# Nanobody substitutions against a Micrococcales plasmid replication-relaxation protein

The site on this Micrococcales protein, which is involved in plasmid replication-relaxation, posed a problem of mixed chemistry. Acidic side chains on a helix and a strand lay close to aromatic and aliphatic ones, with an arginine-containing loop alongside. A nanobody (VHH) had to cover the nonpolar surface while accommodating charges of both signs.

Target sequence, possibly one domain of the protein: MMVQLTSRDEAMLEWLGVVRMADVDAIRWALAGLAGETSGSPVSRRKAQQWVARLAGVGLVDRARPNFQDGQVVWATHQAIGRGAPNLYRQTARHEVAVAAASARYLARGYEWFRDRRPGSTQEHQVDGVAIKGDRIELVEVELTPKTLHRYKAIHTNHATRMTTTGVTRVVYLCTPDAARVVAREADRFIFRTERPRLLTLPVLDVRGKWVGDDAPLWDDTAPSASEGGSSGMTVPTPLFEEAGR

Starting nanobody: DVQLVESGGGLVQAGGSLRLSCAASGFTFSAQRMYWGRQAPGKGREWVSGISQNGGDTAYASSVKGRFTISRDNAKNTLYLQMNNLKPEDTALYYCVKPLSLADVTSGGIEGYYYWGQGTQVTVSS

Backbone model:
């Protein structure tokens, strides 16, 4: 039983504090990304399970098998991060696990992952996560079921505002196929043509929030990058891992 | 409390070299990707370079690639930037930068997701 933590162990616990809970598949991706290896390949399931067992053995993570999920969901304990366990019986728990899966794949591609700011008014929208790599600031949304129509107008208006005023480079929706269709159709209606190409919808999730789709379009390099010099005309940070991760 | 204390700036002639240091405390340094950023007079902030937790992956702005080298010493909790072949356009306030952890961000810009130190001035004369 290990009594000392590696730097990766500490980064993993911090990440679990940010996303709240993750399935073992997400942990495979996060372990690869937080090792400083940004190849875009996860560690083996066995390595992830060994990590979970070791940290659980010292009381720093805990796990359960909730009804909505095949397999375990893992979280950092109060001993590890000073926060209570997530409520696995909330209707939002499946969505939170899906957000952690998205986050972990971004980490494996060299992105930093953050919670979005709390809304300052009822007209502001809080996205599911913010992914940053160099000069790319991506607002990430996980959408398992479509919202009502009037919700999309306000949400897409907020996305467009952030893309024009805050340096956000694109908005990424990771969706079920049905939600992806609705999100894209409503974006065509409410986002002007100058910003619309910077909103990407990918049908990569099933209705249970499991990753099942092709994420290759997510990693194509269509966003502006400071590593290309003055190509965008933007004054933003240069991508951190462009040479190492791609 | 997080502290990032930059040093090593100064006045140097074009073509010269400087080595910047950043002493880090208040967090687990080896668990964090670290960055150098800068702000030239009359311009916005830009990042200069970044380095992974173990130092195995590095990245550079195109304007400094081949001239600047980022490194870290996790035993000393110190981040470095070796700057060679300096140009007048490298004149800026240089910042040590780390990602925020476990905090809700209140700003919509990239700066709000990172903690920036106080900075060290680099001035490159022609």

All structures and outcomes here were computed, and none came from an assay. Residues are numbered sequentially along each chain, without an antibody numbering scheme. A script chose the substitutions, and each candidate was compared with the parent sequence, the best design up to that point.

## T28L and I110F

For T28L with I110F, the model expected binding to fall sharply. In the parent sequence, CDR1 Thr28 rested against target Glu10, and CDR3 Ile110 against target Ile132 and Ile137. The candidate could not be placed reliably. Leucine removed a hydroxyl beside an acid and phenylalanine added bulk at an aliphatic contact, so either might have been responsible. Both were discarded.

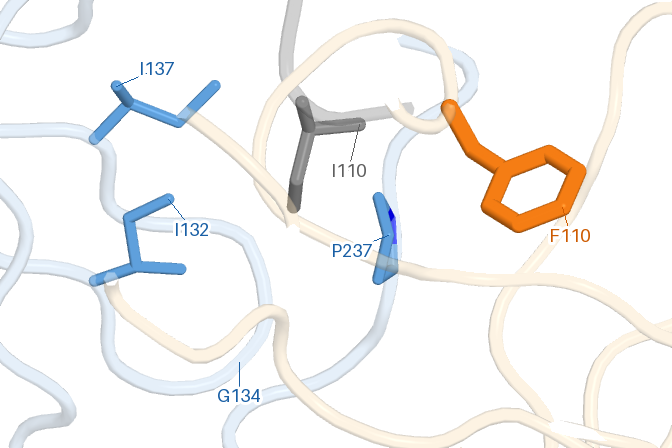
I110F laid onto the parent pose near target Ile132, Gly134, Ile137 and Pro237, with the old side chain gray, the new one orange and target residues blue. Here and below, any dashes link polar atoms that lie close in one sampled model; a bond that most other predictions lack is treated as absent in the text.

## P99A

Introducing P99A was predicted to lower binding greatly, and it was rejected. CDR3 Pro99 had lain against target Glu112 and Phe114, whereas the alanine candidate had no dependable pose. Proline probably supplied both a nonpolar contact and a backbone restraint at the base of the loop.

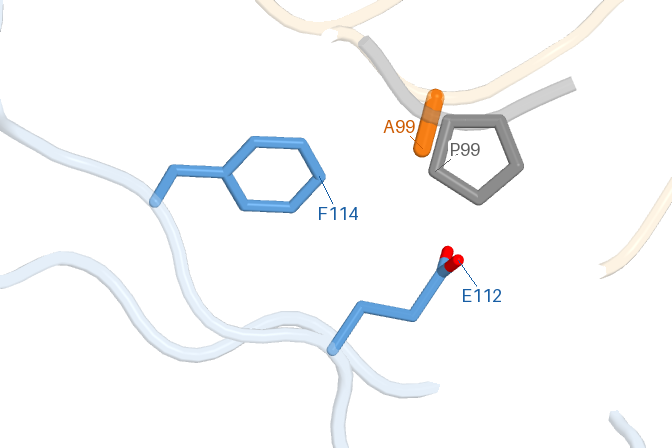
P99A with target Glu112 and Phe114.

## R33Q and Y113E

The R33Q and Y113E candidate was dropped, with far worse predicted binding. CDR1 Arg33 had hydrogen-bonded to the backbone of target Gly110 and touched Glu112 and Phe241. CDR3 Tyr113 had covered target Phe114, Val130 and Ile132 and hydrogen-bonded to Asp116. No trustworthy complex emerged. Losing a positive charge near an acid could have hurt, as could putting a carboxylate on a hydrophobic patch.

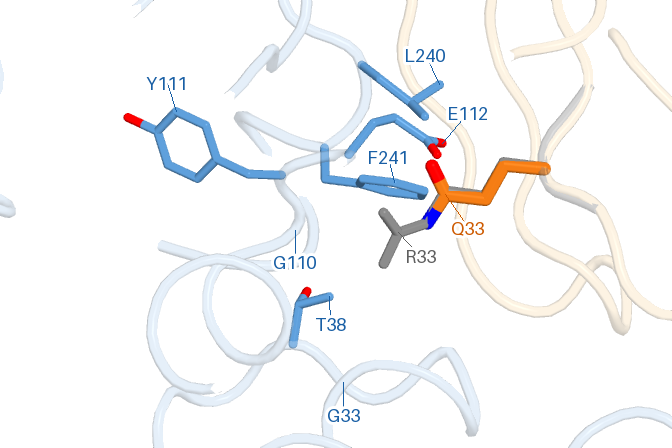
R33Q laid onto the parent pose near target Gly110, Glu112 and Phe241.

## S30G

S30G had essentially no effect on predicted binding. Serine and glycine at this CDR1 position both only grazed target Ser7, suggesting that the side chain contributed little. The pose shifted and binder Tyr113 lost its hydrogen bond to target Asp116, without evident net cost. The parent sequence was retained.

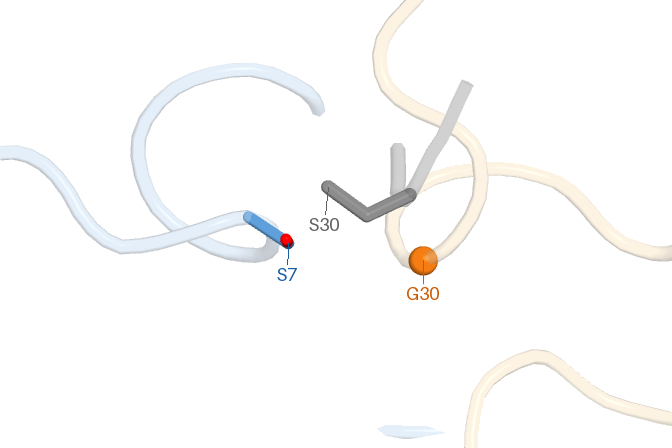
S30G beside target Ser7.

## R33K and G109I

Edited by R33K and G109I, the binder was expected to bind much less strongly, and neither substitution was kept. The model found no convincing arrangement of the complex. Lysine preserved the charge of Arg33 but lacked its reach and hydrogen-bonding geometry. CDR3 Gly109 had scarcely met target Thr166, yet a branched residue there could have strained the loop. The effects could not be separated.

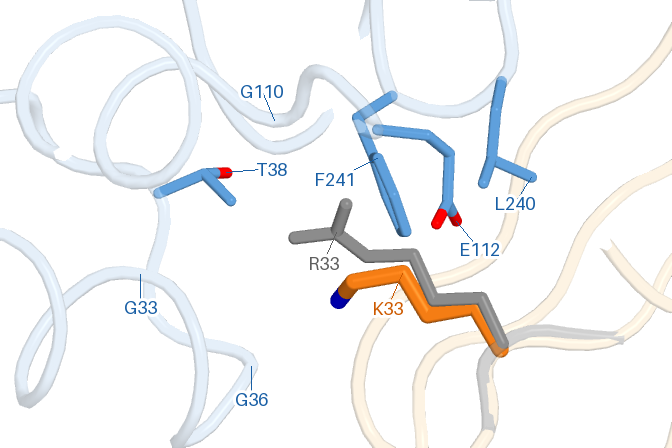
R33K laid onto the parent pose near target Gly110, Glu112 and Phe241.

## A59F

For A59F, the model expected binding to rise, and this candidate became the parent sequence. CDR2 Ala59 had touched target Leu240, while the larger phenylalanine lay along Phe241, Glu242 and Glu243. Binder Thr58 and Tyr60 gained backbone hydrogen bonds to target Ala244 and Glu242, respectively. Framework Trp47 reached target Phe241, although binder Tyr35 left Leu240. The aromatic ring may have helped settle the target's C-terminal tail against the nanobody.

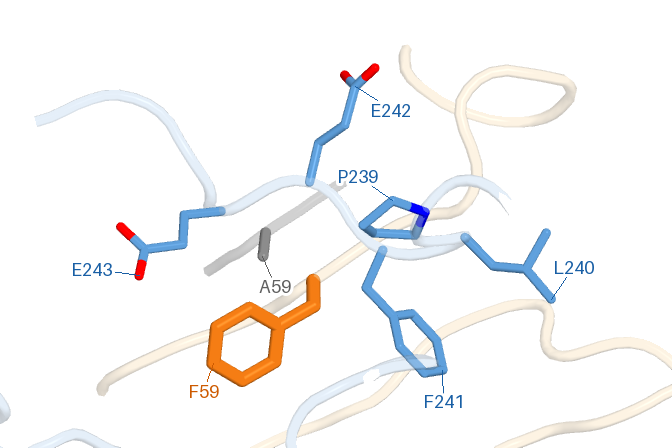
A59F with target residues Pro239 through Glu243.

## T28Y

Introducing T28Y was predicted to lower binding substantially, so threonine stayed. Both side chains contacted target Glu10, but the surroundings changed. Binder Ala31 moved from target Glu10 and Ala11 to Ser7, and binder Thr58 lost its backbone bond to Ala244. New contacts included a hydrogen bond from binder Ser30 to target Ser7. The bulky ring plausibly disturbed how CDR1 sat on the helix.

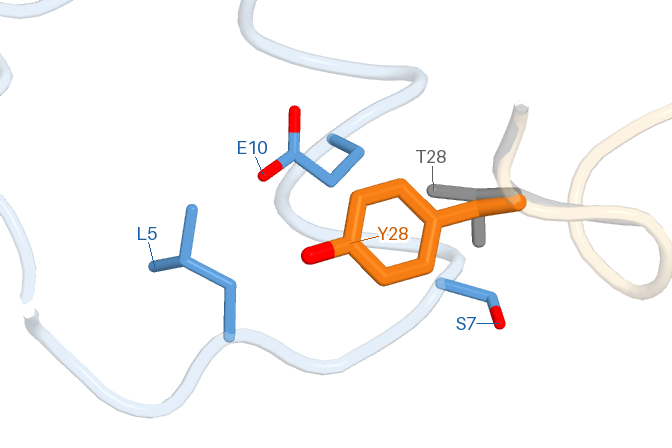
T28Y near target Leu5, Ser7 and Glu10, with the old binder laid onto the new pose.

## R33N

The R33N candidate was set aside, with worse predicted binding. Asparagine hydrogen-bonded to target Glu112 and touched Met234, but gave up arginine's bond to the Gly110 backbone. In the shifted pose, binder Tyr35 and Phe59 both left target Phe241. Together with the earlier paired substitutions, this suggested that arginine's length and guanidinium group suited the position.

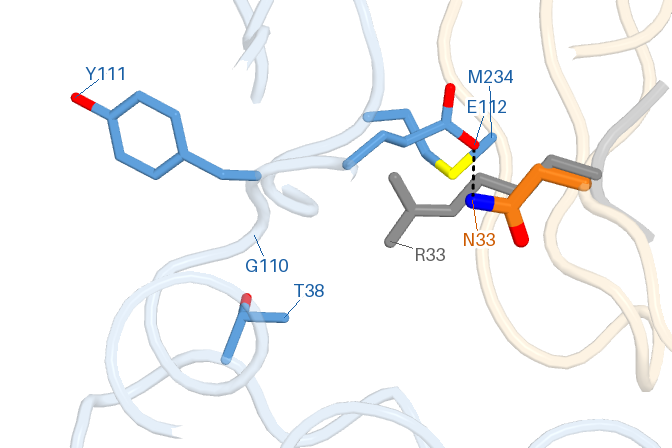
R33N with target Gly110, Glu112 and Met234.

## L100E

L100E improved predicted binding and was carried forward. Neither leucine nor glutamate at this CDR3 position did more than brush target Phe114, so direct contacts did not explain the gain. The pose moved: binder Trp47 hydrogen-bonded to the backbone of target Gly134, Asp57 met target Thr38, and Tyr35 left target Phe241. Binder Ala31 exchanged target Glu10 and Ala11 for Ser7.

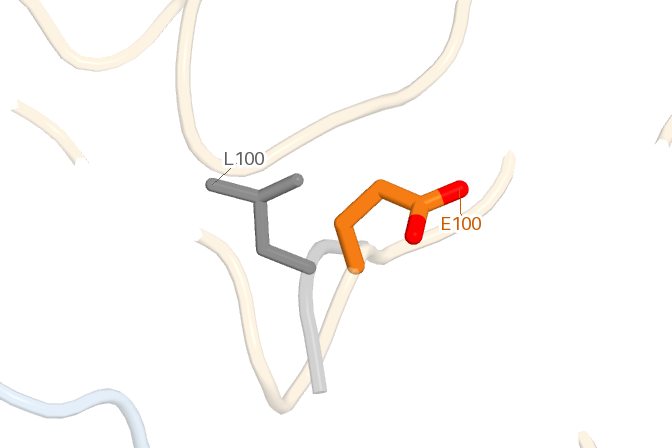
L100E, with no target residue close enough to be drawn.

## Q32K

With Q32K, the binder was expected to bind more strongly, and lysine entered the parent sequence. CDR1 Gln32 had hydrogen-bonded to target Glu14, and Lys32 formed a salt bridge with the same acid. Charge complementarity was the likely benefit, although the pose also shifted and brought binder Ser52 against target Gly36.

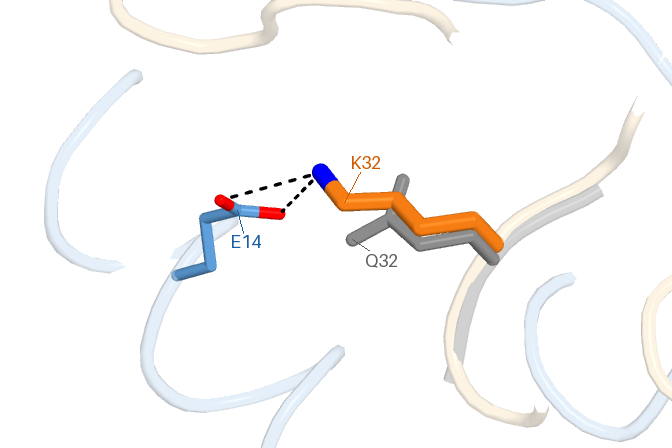
Q32K with target Glu14.

## S30G and S101P

For S30G with S101P, the model expected binding to rise, and both were adopted. Binder position 30 remained at the fringe of target Ser7. In CDR3, Pro101 kept the serine's contact with target Glu14 but lost its hydrogen bond. Proline might have stiffened the loop, but the contacts offered no clear explanation, and neither substitution could be credited alone.

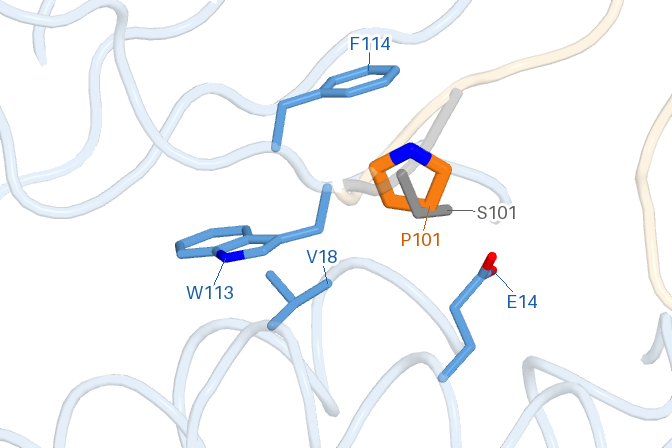
S101P with target Glu14, Val18, Trp113 and Phe114.

## Y114H

Introducing Y114H was predicted to lower binding markedly, and tyrosine was retained. The binder's CDR3 Tyr114 had packed against the target's Phe114, whereas histidine contacted target Ile132 in a shifted pose. Binder Asp104 lost its packing against target Arg118, and binder Tyr113 its hydrogen bond to the Arg117 backbone. The smaller, more polar ring apparently held CDR3 in place less well.

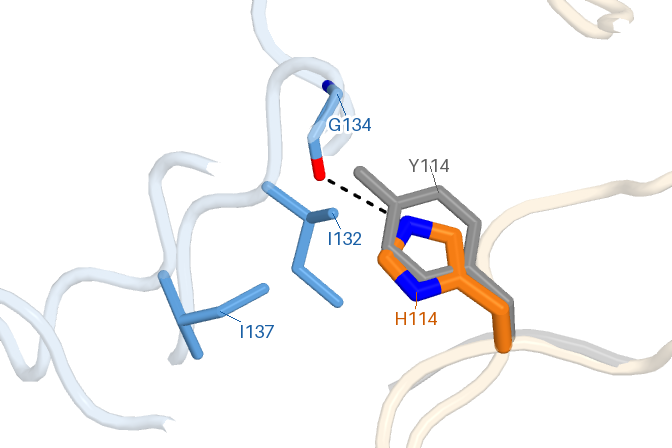
Y114H near target Ile132, Gly134 and Ile137, with the old binder laid onto the new pose.

## A31L and P101D

The A31L and P101D candidate was discarded, with much worse predicted binding. CDR1 Ala31 had sat against target Ser7 and CDR3 Pro101 against target Glu14, but the new complex was too uncertain to interpret. Leucine could have crowded the helix, or aspartate could have repelled Glu14.

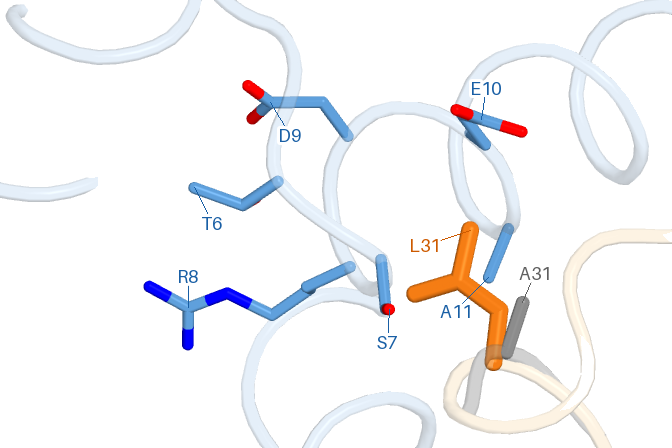
A31L laid onto the parent pose near target residues Thr6 through Ala11.

## S52I and T58I

S52I with T58I severely weakened predicted binding, and neither was kept. In CDR2, Ile52 touched target Gly36 as serine had, while position 58 had no stable contact before or after. The pose shifted, and binder Asp57 left target Thr38. Binder Arg33 gained hydrogen bonds to the backbone of target Leu107, Gly110 and Tyr111, evidently without compensating. Replacing hydroxyl side chains with bulkier nonpolar ones may have displaced CDR2.

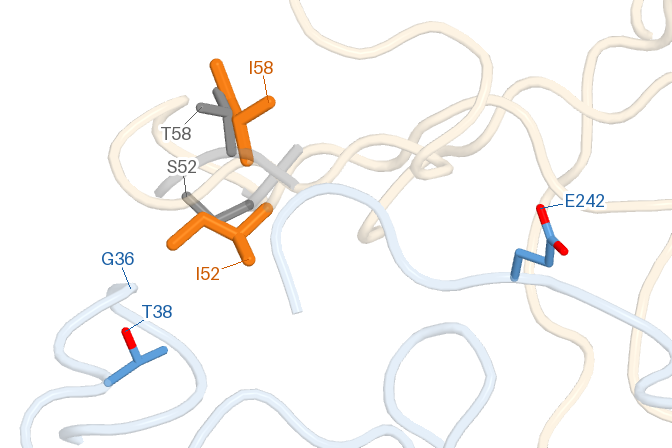
S52I and T58I with target Gly36, Thr38 and Glu242.

## P101S

Edited by P101S, the binder was expected to bind about as strongly, so the parent sequence stood. Serine kept the contact with target Glu14 and restored the hydrogen bond. Proline therefore seemed dispensable. Since S30G alone had also been neutral in an earlier background, the gain from that pair remained unassigned.

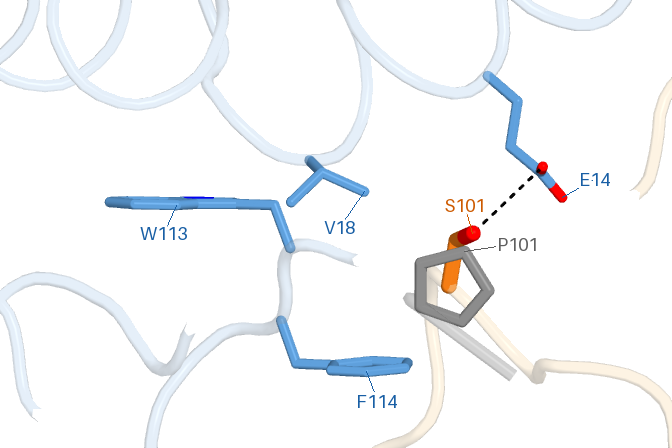
P101S with target Glu14, Val18, Trp113 and Phe114.

## The resulting design

The best design carried S30G, Q32K, A59F, L100E and S101P. Its predicted binding was far better than that of the starting nanobody, and its interface was modelled with confidence.

Final sequence: DVQLVESGGGLVQAGGSLRLSCAASGFTFGAKRMYWGRQAPGKGREWVSGISQNGGDTFYASSVKGRFTISRDNAKNTLYLQMNNLKPEDTALYYCVKPEPLADVTSGGIEGYYYWGQGTQVTVSS

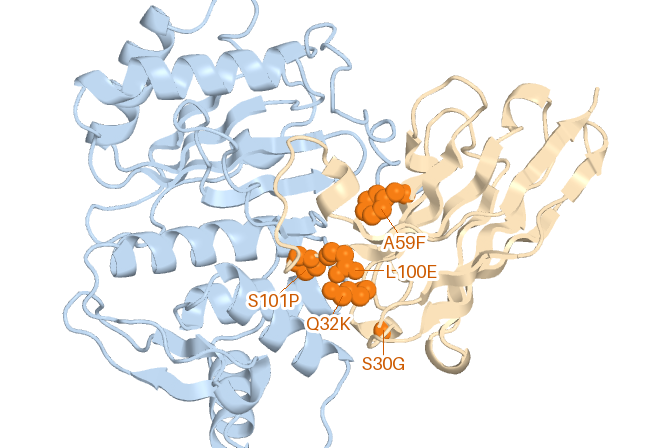
The final complex, with the target pale blue, the binder pale orange and side chains that differ from the start shown as orange spheres.

## What the target wanted from a binder

Along the acidic helix, the predictions favored lysine at binder position 32, paired with target Glu14, and threonine at 28, hydrogen-bonded to target Glu10. Position 101 accepted proline or serine. Near target Glu112, arginine at 33 outperformed asparagine, and binder Tyr35 supplied a hydrogen bond.

Around target Phe114, the predictions favored the rings of binder Pro99 and Tyr114, with Tyr113 also covering this patch. Other contacts persisted without being tested singly: binder Leu102 on target Val18, Ile110 on target Ile132 and Ile137, and Asp104 in a salt bridge with target Arg118. Binder Phe59 and Glu100 were favored when introduced, although neither made a steady target contact in the final model.

The clearest substitutions to avoid in these predictions were tyrosine at 28, asparagine at 33, alanine at 99 and histidine at 114. Added nonpolar bulk at 31, 52, 58, 109 or 110, and acids at 101 or 113, were disfavored only in pairs, so their individual costs remained uncertain.